Nanobody substitutions at the surface of a polymer-forming cytoskeletal protein

A glutamate on a β-strand, with isoleucine and leucine side chains nearby, marks the site studied here on a polymer-forming cytoskeletal protein from Methanosarcinaceae. All structures and binding effects described below are computed, not measured.

Target: MDKRFIKYHPETNTYIVRRKAFFEESVRIDGNMIIGSGANFWKDLEVTGSLELGKASLVKGSVKAGDALISTRCEIRGNVDVGHNLTMLDNVEVAGHAICGNQMSIRPGCKVSFAKAEKALELVGKVDIKEIESGTKLIVRSDM

Starting nanobody: EVQLVESGGGLVQAGGSLRLSCVASGITDGFESVAWYRQPPGNERDWVATISHLRIKYADSVKGRFTVSRDNAKNTLYLQMNSLEPEDTATYYCWDIFDDIWGQGTLVTVSS

Predicted starting complex, target first:
């Protein structure tokens, strides 16, 4: 793992990734990860704890995490698999599926091919989802 | 250039409250994840709290007494300190986690 852009904060078991960081290989960490804006992952990103992906970041592979917040204008070219809660802020694109084991919130402008949340799926405003898993509790809200 | 400026420090009696501010300038992308540290006189810098989008974490010594919050419109991070004790006397610093930038500090003195 290229550590030029990563600092470890032991008090919170958190890996901190600098803004505009660049990774050519898959990144896998055991802990939490907070990623600055404009980061670029050429392959997969896997975090056992919580993941915060900063605004306008790109992941060409897939994302796996325990909990995740995917910030505004991020693009995931693979899949997103989250153990518990997944939040996608405005204008996030997931080319593959987005699946989480608890609650999922999708804000306006997002585009997702397939969405599944085991407990509840909240859609805010206009979202482009091709398919939602049958049986998921769906909550639809207007964009305020 | 990114700069952080702490304010709100001063002299306060034990049991009292104080609210510190950390204002970021030179950041166009917002003030996303920040930590508070403190340095008691003659001692090393101690972690106090961290705030990010998903989580807020506190050191055990301040849990329940201190609260971190953020006003994104003002690019300002706050530290509300309640039930202050003389042991809380320190210079308090905010730290921009992503750019590894520290403020100049603001002194808090808690008298008995």
């Amino acid at each position: 793992m290229d550590k030029r852009f990563i600092k470890y904060h032991p008090e919170t078991n958190t890996y901190i990734v600098r803004r505009k960081a660049f990774f050519e290989e898959s990144v896998r960490i055991d802990g939490n990860m907070i990623i600055g804006s404009g980061a670029n992952f050429w392959k997969d990103l896997e975090v056992t704890g919580s993941l915060e992906l900063g605004k306008a970041s790109l992941v060409k592979g897939s994302v796996k995490a325990g909990d995740a917040l995917i910030s505004t204008r991020c693009e995931i070219r693979g899949n997103v698999d989250v153990g518990h809660n997944l939040t996608m802020l405005d204008n996030v694109e997931v080319a593959g599926h987005a699946i989480c084991g608890n609650q999922m919130s999708i804000r306006p402008g997002c585009k997702v091919s397939f969405a599944k949340a085991e407990k509840a799926l909240e859609l805010v405003g206009k979202v482009d989802i091709k398919e939602i898993e049958s049986g998921t509790k769906l909550i639809v809200r207007s964009d305020m | 250039e990114v700069q952080l400026v702490e304010s709100g420090g001063g002299l306060v009696q034990a049991g009292g409250s104080l609210r510190l501010s950390c204002v970021a300038s030179g950041i166009t992308d917002g003030f996303e994840s920040v930590a508070w540290y403190r340095q008691p006189p003659g001692n090393e810098r101690d972690w106090v709290a961290t705030i990010s989008h998903l989580r807020i974490k506190y050191a055990d010594s301040v849990k329940g007494r201190f609260t971190v919050s953020r006003d994104n419109a003002k690019n300002t991070l706050y530290l509300q300190m309640n039930s202050l004790e003389p042991e809380d006397t320190a210079t308090y610093y905010c730290w921009d986690i992503f750019d590894d930038i520290w403020g100049q500090g603001t002194l808090v003195t808690v008298s008995s």

Numbering is sequential along each chain, and substitutions always refer to the binder. The glutamate, target Glu52, initially hydrogen-bonds with Ser52 and the backbone of His53 and Leu54 in the binder's CDR2. CDR3 lies against target Lys7, His9, Ile16 and Arg19, and CDR1 reaches target Ser37. Each variant is built on and compared with the reference, the best design up to that point.

The variant E32Q/F98L is strongly favored by the calculation. In CDR1, Gln32 loosely borders target Glu52 and its surroundings, where an amide plausibly fits better than another acid. In CDR3, Leu98 keeps the phenylalanine's contacts with target Ile16 and Gly36 but gives up Arg19, Ile34 and Ile35, while binder Ser33 gains contact with Ile34. The two effects cannot be separated, and both substitutions enter the reference.

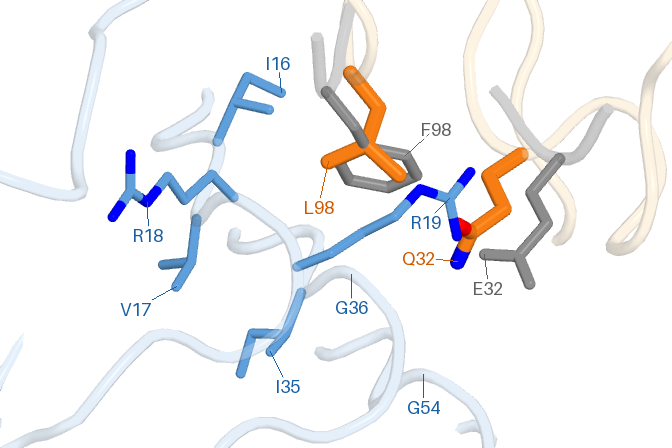
F98L and E32Q near target Ile16, Arg19, Ile35 and Gly36, with old side chains gray, new ones orange and target residues blue. Here and below, any dashes link polar atoms that lie close in one sampled model; the text follows the consensus of the predictions, so the two can differ.

Q32R with L98S is predicted to be very harmful. Binder Arg32 brings a positive charge close to target Lys55, and Ser98 trades nonpolar contact with target Ile16 for hydrogen bonds to Ser37. The binder shifts, pulling its Leu54 off target Ala68 and Leu69. Repulsion and lost hydrophobic contact may both contribute.

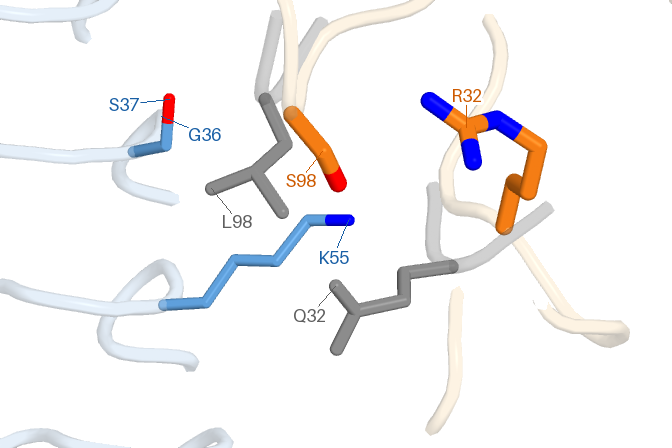
L98S and Q32R near target Gly36, Ser37 and Lys55, with the old binder laid onto the new pose.

The calculation strongly disfavors T50Q/D99W. Gln50 in CDR2 adds hydrogen bonds to target His9 and Thr12, but Trp99 in CDR3 merely rests against target Arg19, where aspartate formed a salt bridge. Hydrogen bonds from binder Lys57 to target Glu11 and from binder Ile97 to target Lys7 also disappear, suggesting that the larger side chains disturb the fit.

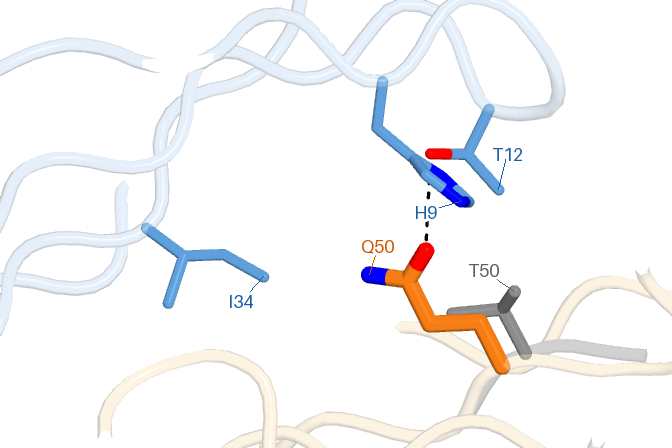
T50Q beside target His9, Thr12 and Ile34.

S33I together with L98I is predicted to be helpful. Binder Ser33 met only target Ile34, whereas Ile33 spans Ile16 and Ile34, a sensible match of aliphatic surfaces. Binder Ile98 stays on target Ile16 and exchanges Gly36 for Arg19, and binder Thr50 replaces Tyr37 as hydrogen-bond partner of target His9. Both substitutions are carried forward.

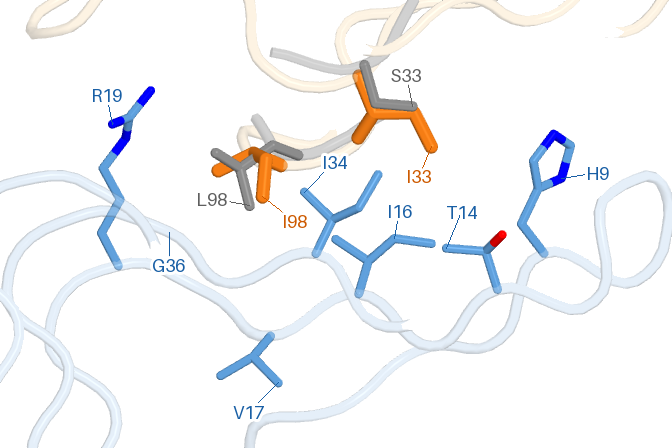
L98I and S33I near target Ile16, Arg19, Ile34 and Gly36.

D29Y/L54I is disfavored by the calculation. In CDR1, Tyr29 touches target Arg19 but loses the aspartate's salt bridge to it and hydrogen bond to Ser37. Binder Ile54 contacts target Ser50 and Glu52, without the leucine's backbone hydrogen bond to Glu52 or its reach to Ala68 and Leu69. Either set of losses could be responsible.

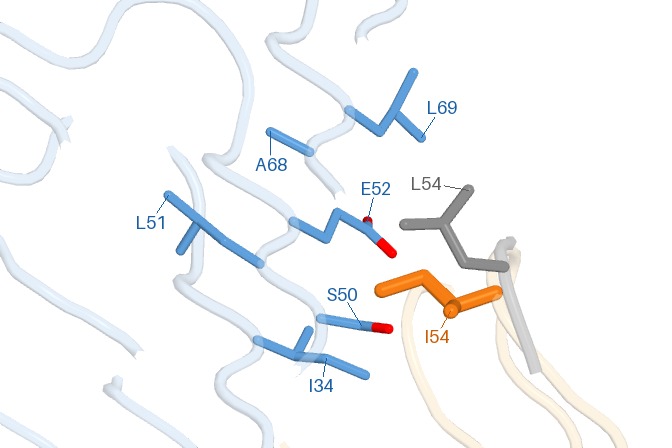
L54I beside target Ser50, Glu52, Ala68 and Leu69.

G30A and Q32N, both in CDR1, are together predicted to be harmless. Binder position 30 makes no lasting contact with either side chain. The shorter Asn32 drops the hydrogen bond that glutamine now makes to the backbone of target Ile35, while binder Asp29 exchanges its bond to target Ser37 for new ones to Arg19 and Lys55. The reference stays as it is.

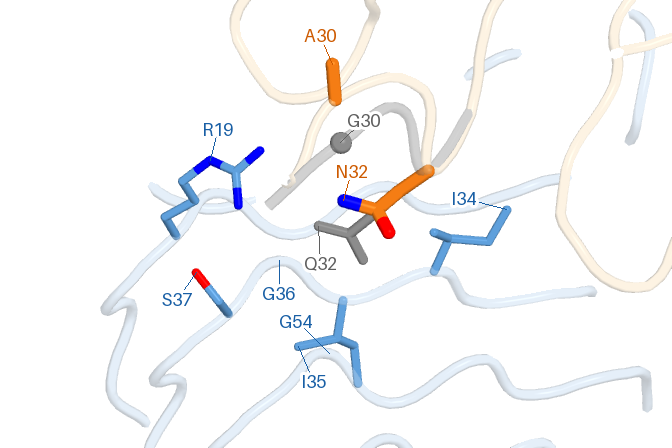
Q32N and G30A near target Arg19, Ile35, Gly36 and Ser37.

For L54V/D100E, the predicted harm is large. Glu100 in CDR3 preserves the salt bridge to target Lys7, but binder Val54 only grazes target Ser50, leaving Ala68 and Leu69. Binder positions 52, 53 and 54 all lose their hydrogen bonds to target Glu52. Although binder Gln32 picks one up, disruption of CDR2 is the likelier cause.

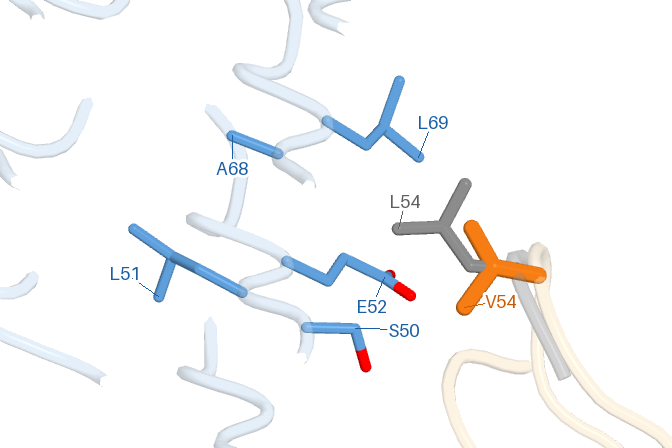
L54V beside target Ser50, Glu52, Ala68 and Leu69.

Q32D combined with S52V is strongly disfavored. The calculation finds no reliable placement for this binder, so its contacts cannot be read. Chemically, Asp32 returns an acid to the neighborhood of target Glu52, and Val52 removes the hydroxyl that bonded to that glutamate.

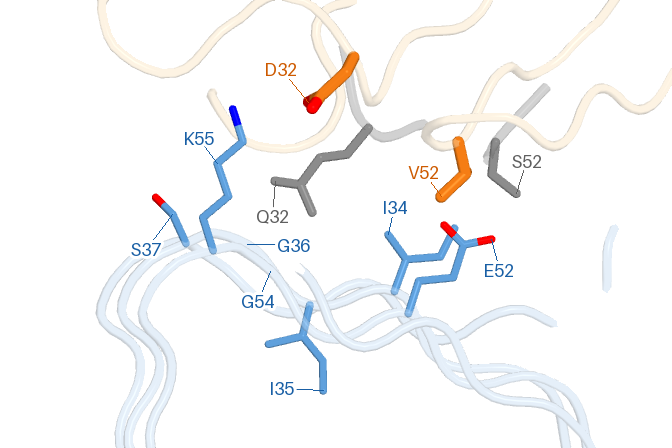
Q32D and S52V near target Ile35, Glu52 and Lys55.

S52D/K57R, both in CDR2, is predicted to be harmful. Binder Asp52 contacts target Ile34 instead of bonding to Glu52, and the backbone bonds from binder His53 and Leu54 go too, consistent with repulsion between carboxylates. Binder Arg57 remains on target Thr12 but loses the lysine's hydrogen bond to the Glu11 backbone.

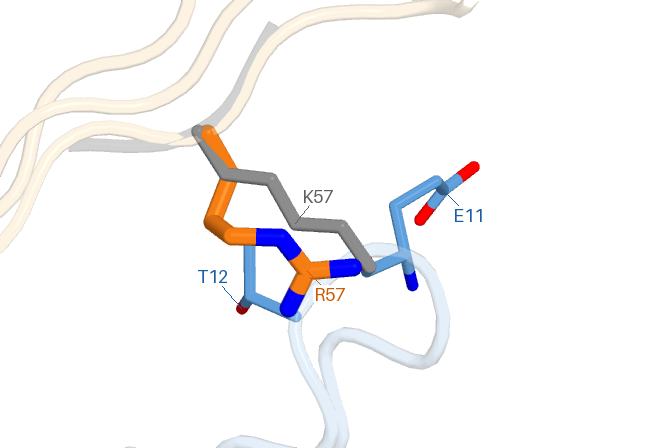
K57R beside target Glu11 and Thr12.

The calculation favors R55I/I97G. In CDR2, Arg55 contacted target Asn32, and the compact Ile55 covers both Asn32 and Thr12. In CDR3, Gly97 surrenders a backbone hydrogen bond to target Lys7 and nearly all the isoleucine's contact with Lys7, His9 and Ile16. Binder Trp95 gains contact with target His9 and binder Leu54 with Ser50, while binder Ile98 moves from target Ile16 toward Gly36. The loops may settle better, though the contacts do not fully explain the gain. This variant becomes the reference.

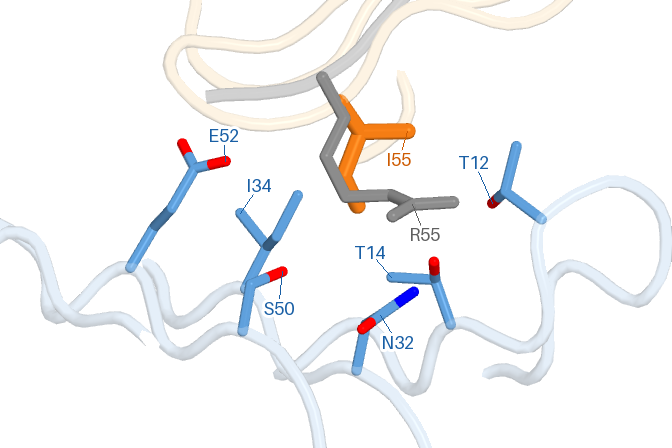
R55I near target Thr12, Thr14 and Asn32.

L54N/D100T is predicted to be neutral. Binder Asn54 replaces the leucine's nonpolar contacts with a hydrogen bond to target Ser50 and retains the backbone bond to Glu52. Binder Thr100 hydrogen-bonds to target Lys7 in place of the salt bridge. Neither substitution is kept.

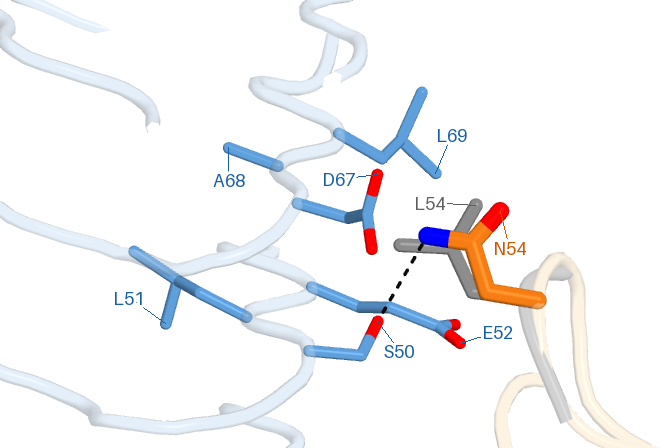
L54N beside target Ser50, Glu52, Ala68 and Leu69.

Pairing L54I with K57R makes little difference to the calculation, and the reference stands. Binder Ile54 loses target Leu69 but this time holds Ala68 and the backbone bond to Glu52. Binder Arg57 again loses the bond to target Glu11. This tolerance suggests that D29Y and S52D drove the earlier penalties, although the reference has since changed.

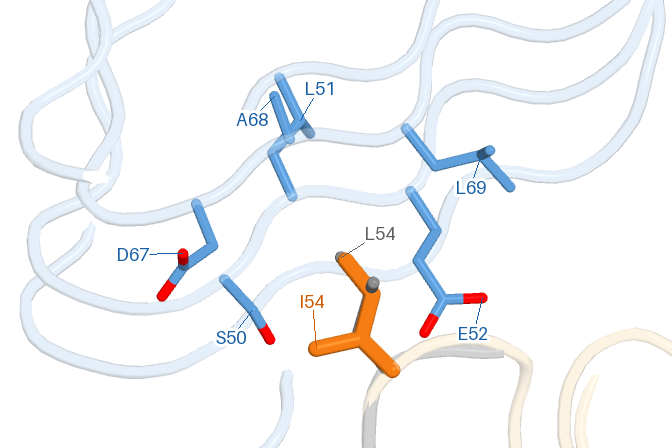
L54I near target Ser50, Glu52, Ala68 and Leu69.

L54M/D99Q is predicted to be harmless and is not adopted. Binder Met54 retains every leucine contact and extends to target Asp67, while Gln99 gives up the salt bridge and only brushes target Arg19. That bridge appears dispensable here, unless the methionine offsets its loss.

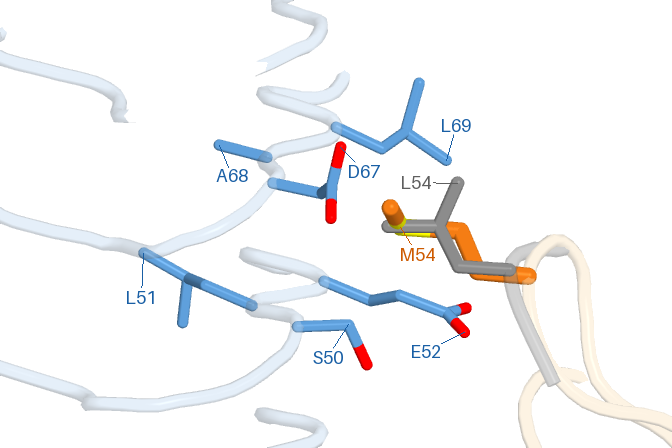
L54M beside target Ser50, Glu52, Asp67, Ala68 and Leu69.

The calculation neither favors nor disfavors D29E/H53A, leaving the reference unchanged. Binder Glu29 reproduces the aspartate's bonds to target Arg19 and Ser37. Binder Ala53 loses contact with target Leu69 but keeps the backbone bond to Glu52, which needs no histidine ring.

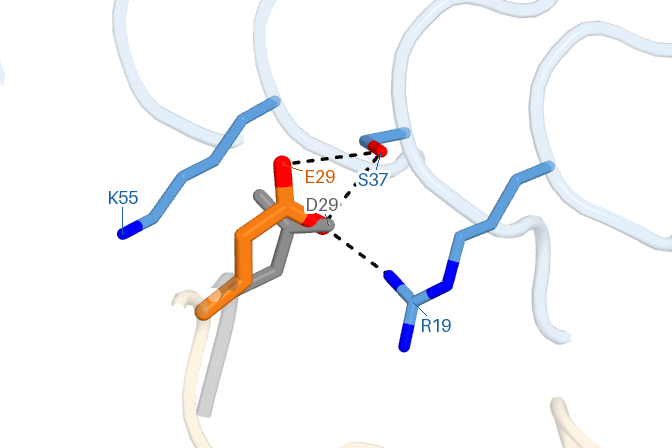
D29E near target Arg19, Ser37 and Lys55.

S52I with I55H is predicted to be harmful. Binder Ile52 gains contact with target Thr12, Thr14 and Ile34, but the serine's hydrogen bond to Glu52 is lost, along with both neighboring backbone bonds. Binder His55 makes no lasting contact where isoleucine met target Thr12 and Asn32.

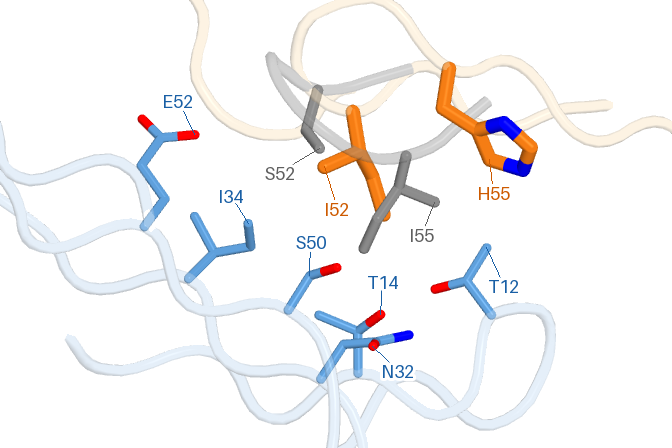
S52I and I55H near target Thr12, Thr14, Asn32, Ile34 and Glu52.

The best design overall carries E32Q, S33I, R55I, I97G and F98I. The calculation favors it strongly over the starting nanobody and models its interface with confidence.

Final nanobody: EVQLVESGGGLVQAGGSLRLSCVASGITDGFQIVAWYRQPPGNERDWVATISHLIIKYADSVKGRFTVSRDNAKNTLYLQMNSLEPEDTATYYCWDGIDDIWGQGTLVTVSS

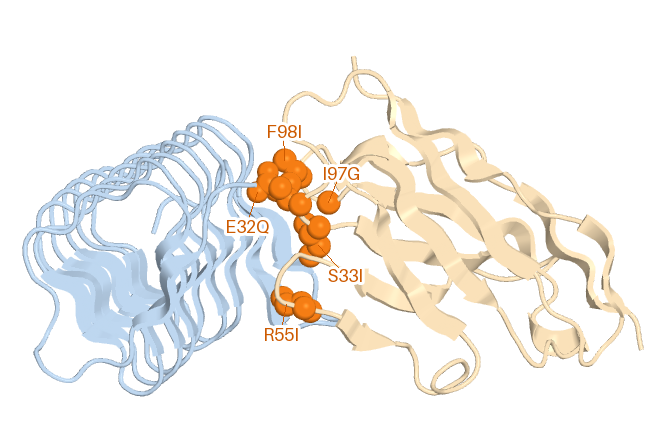
The final complex, with the target pale blue, the binder pale orange and side chains that differ from the start as orange spheres.

The predictions favor a binder that holds target Glu52 through the hydroxyl of its Ser52 and the backbone of its positions 53 and 54. Every variant modelled as losing one of those backbone bonds is disfavored, whereas alanine at 53 and asparagine, methionine or isoleucine at 54 are tolerated when the bonds survive. Around this anchor, the favored binder has a neutral amide at 32, isoleucine at 33 over target Ile16 and Ile34, isoleucine at 55 against target Thr12 and Asn32, and an aliphatic side chain at 98. Glycine at 97 leaves binder Trp95 covering target Lys7, His9 and Ile16. An acid at binder position 29 suits target Arg19, while those at 99 and 100 appear replaceable by neutral polar residues. With the caveat that all substitutions come in pairs, the predictions argue against replacing binder Ser52, placing a charge at 32, using valine at 54 or serine at 98, and adding bulk at 29, 50 or 99 at the expense of existing polar bonds.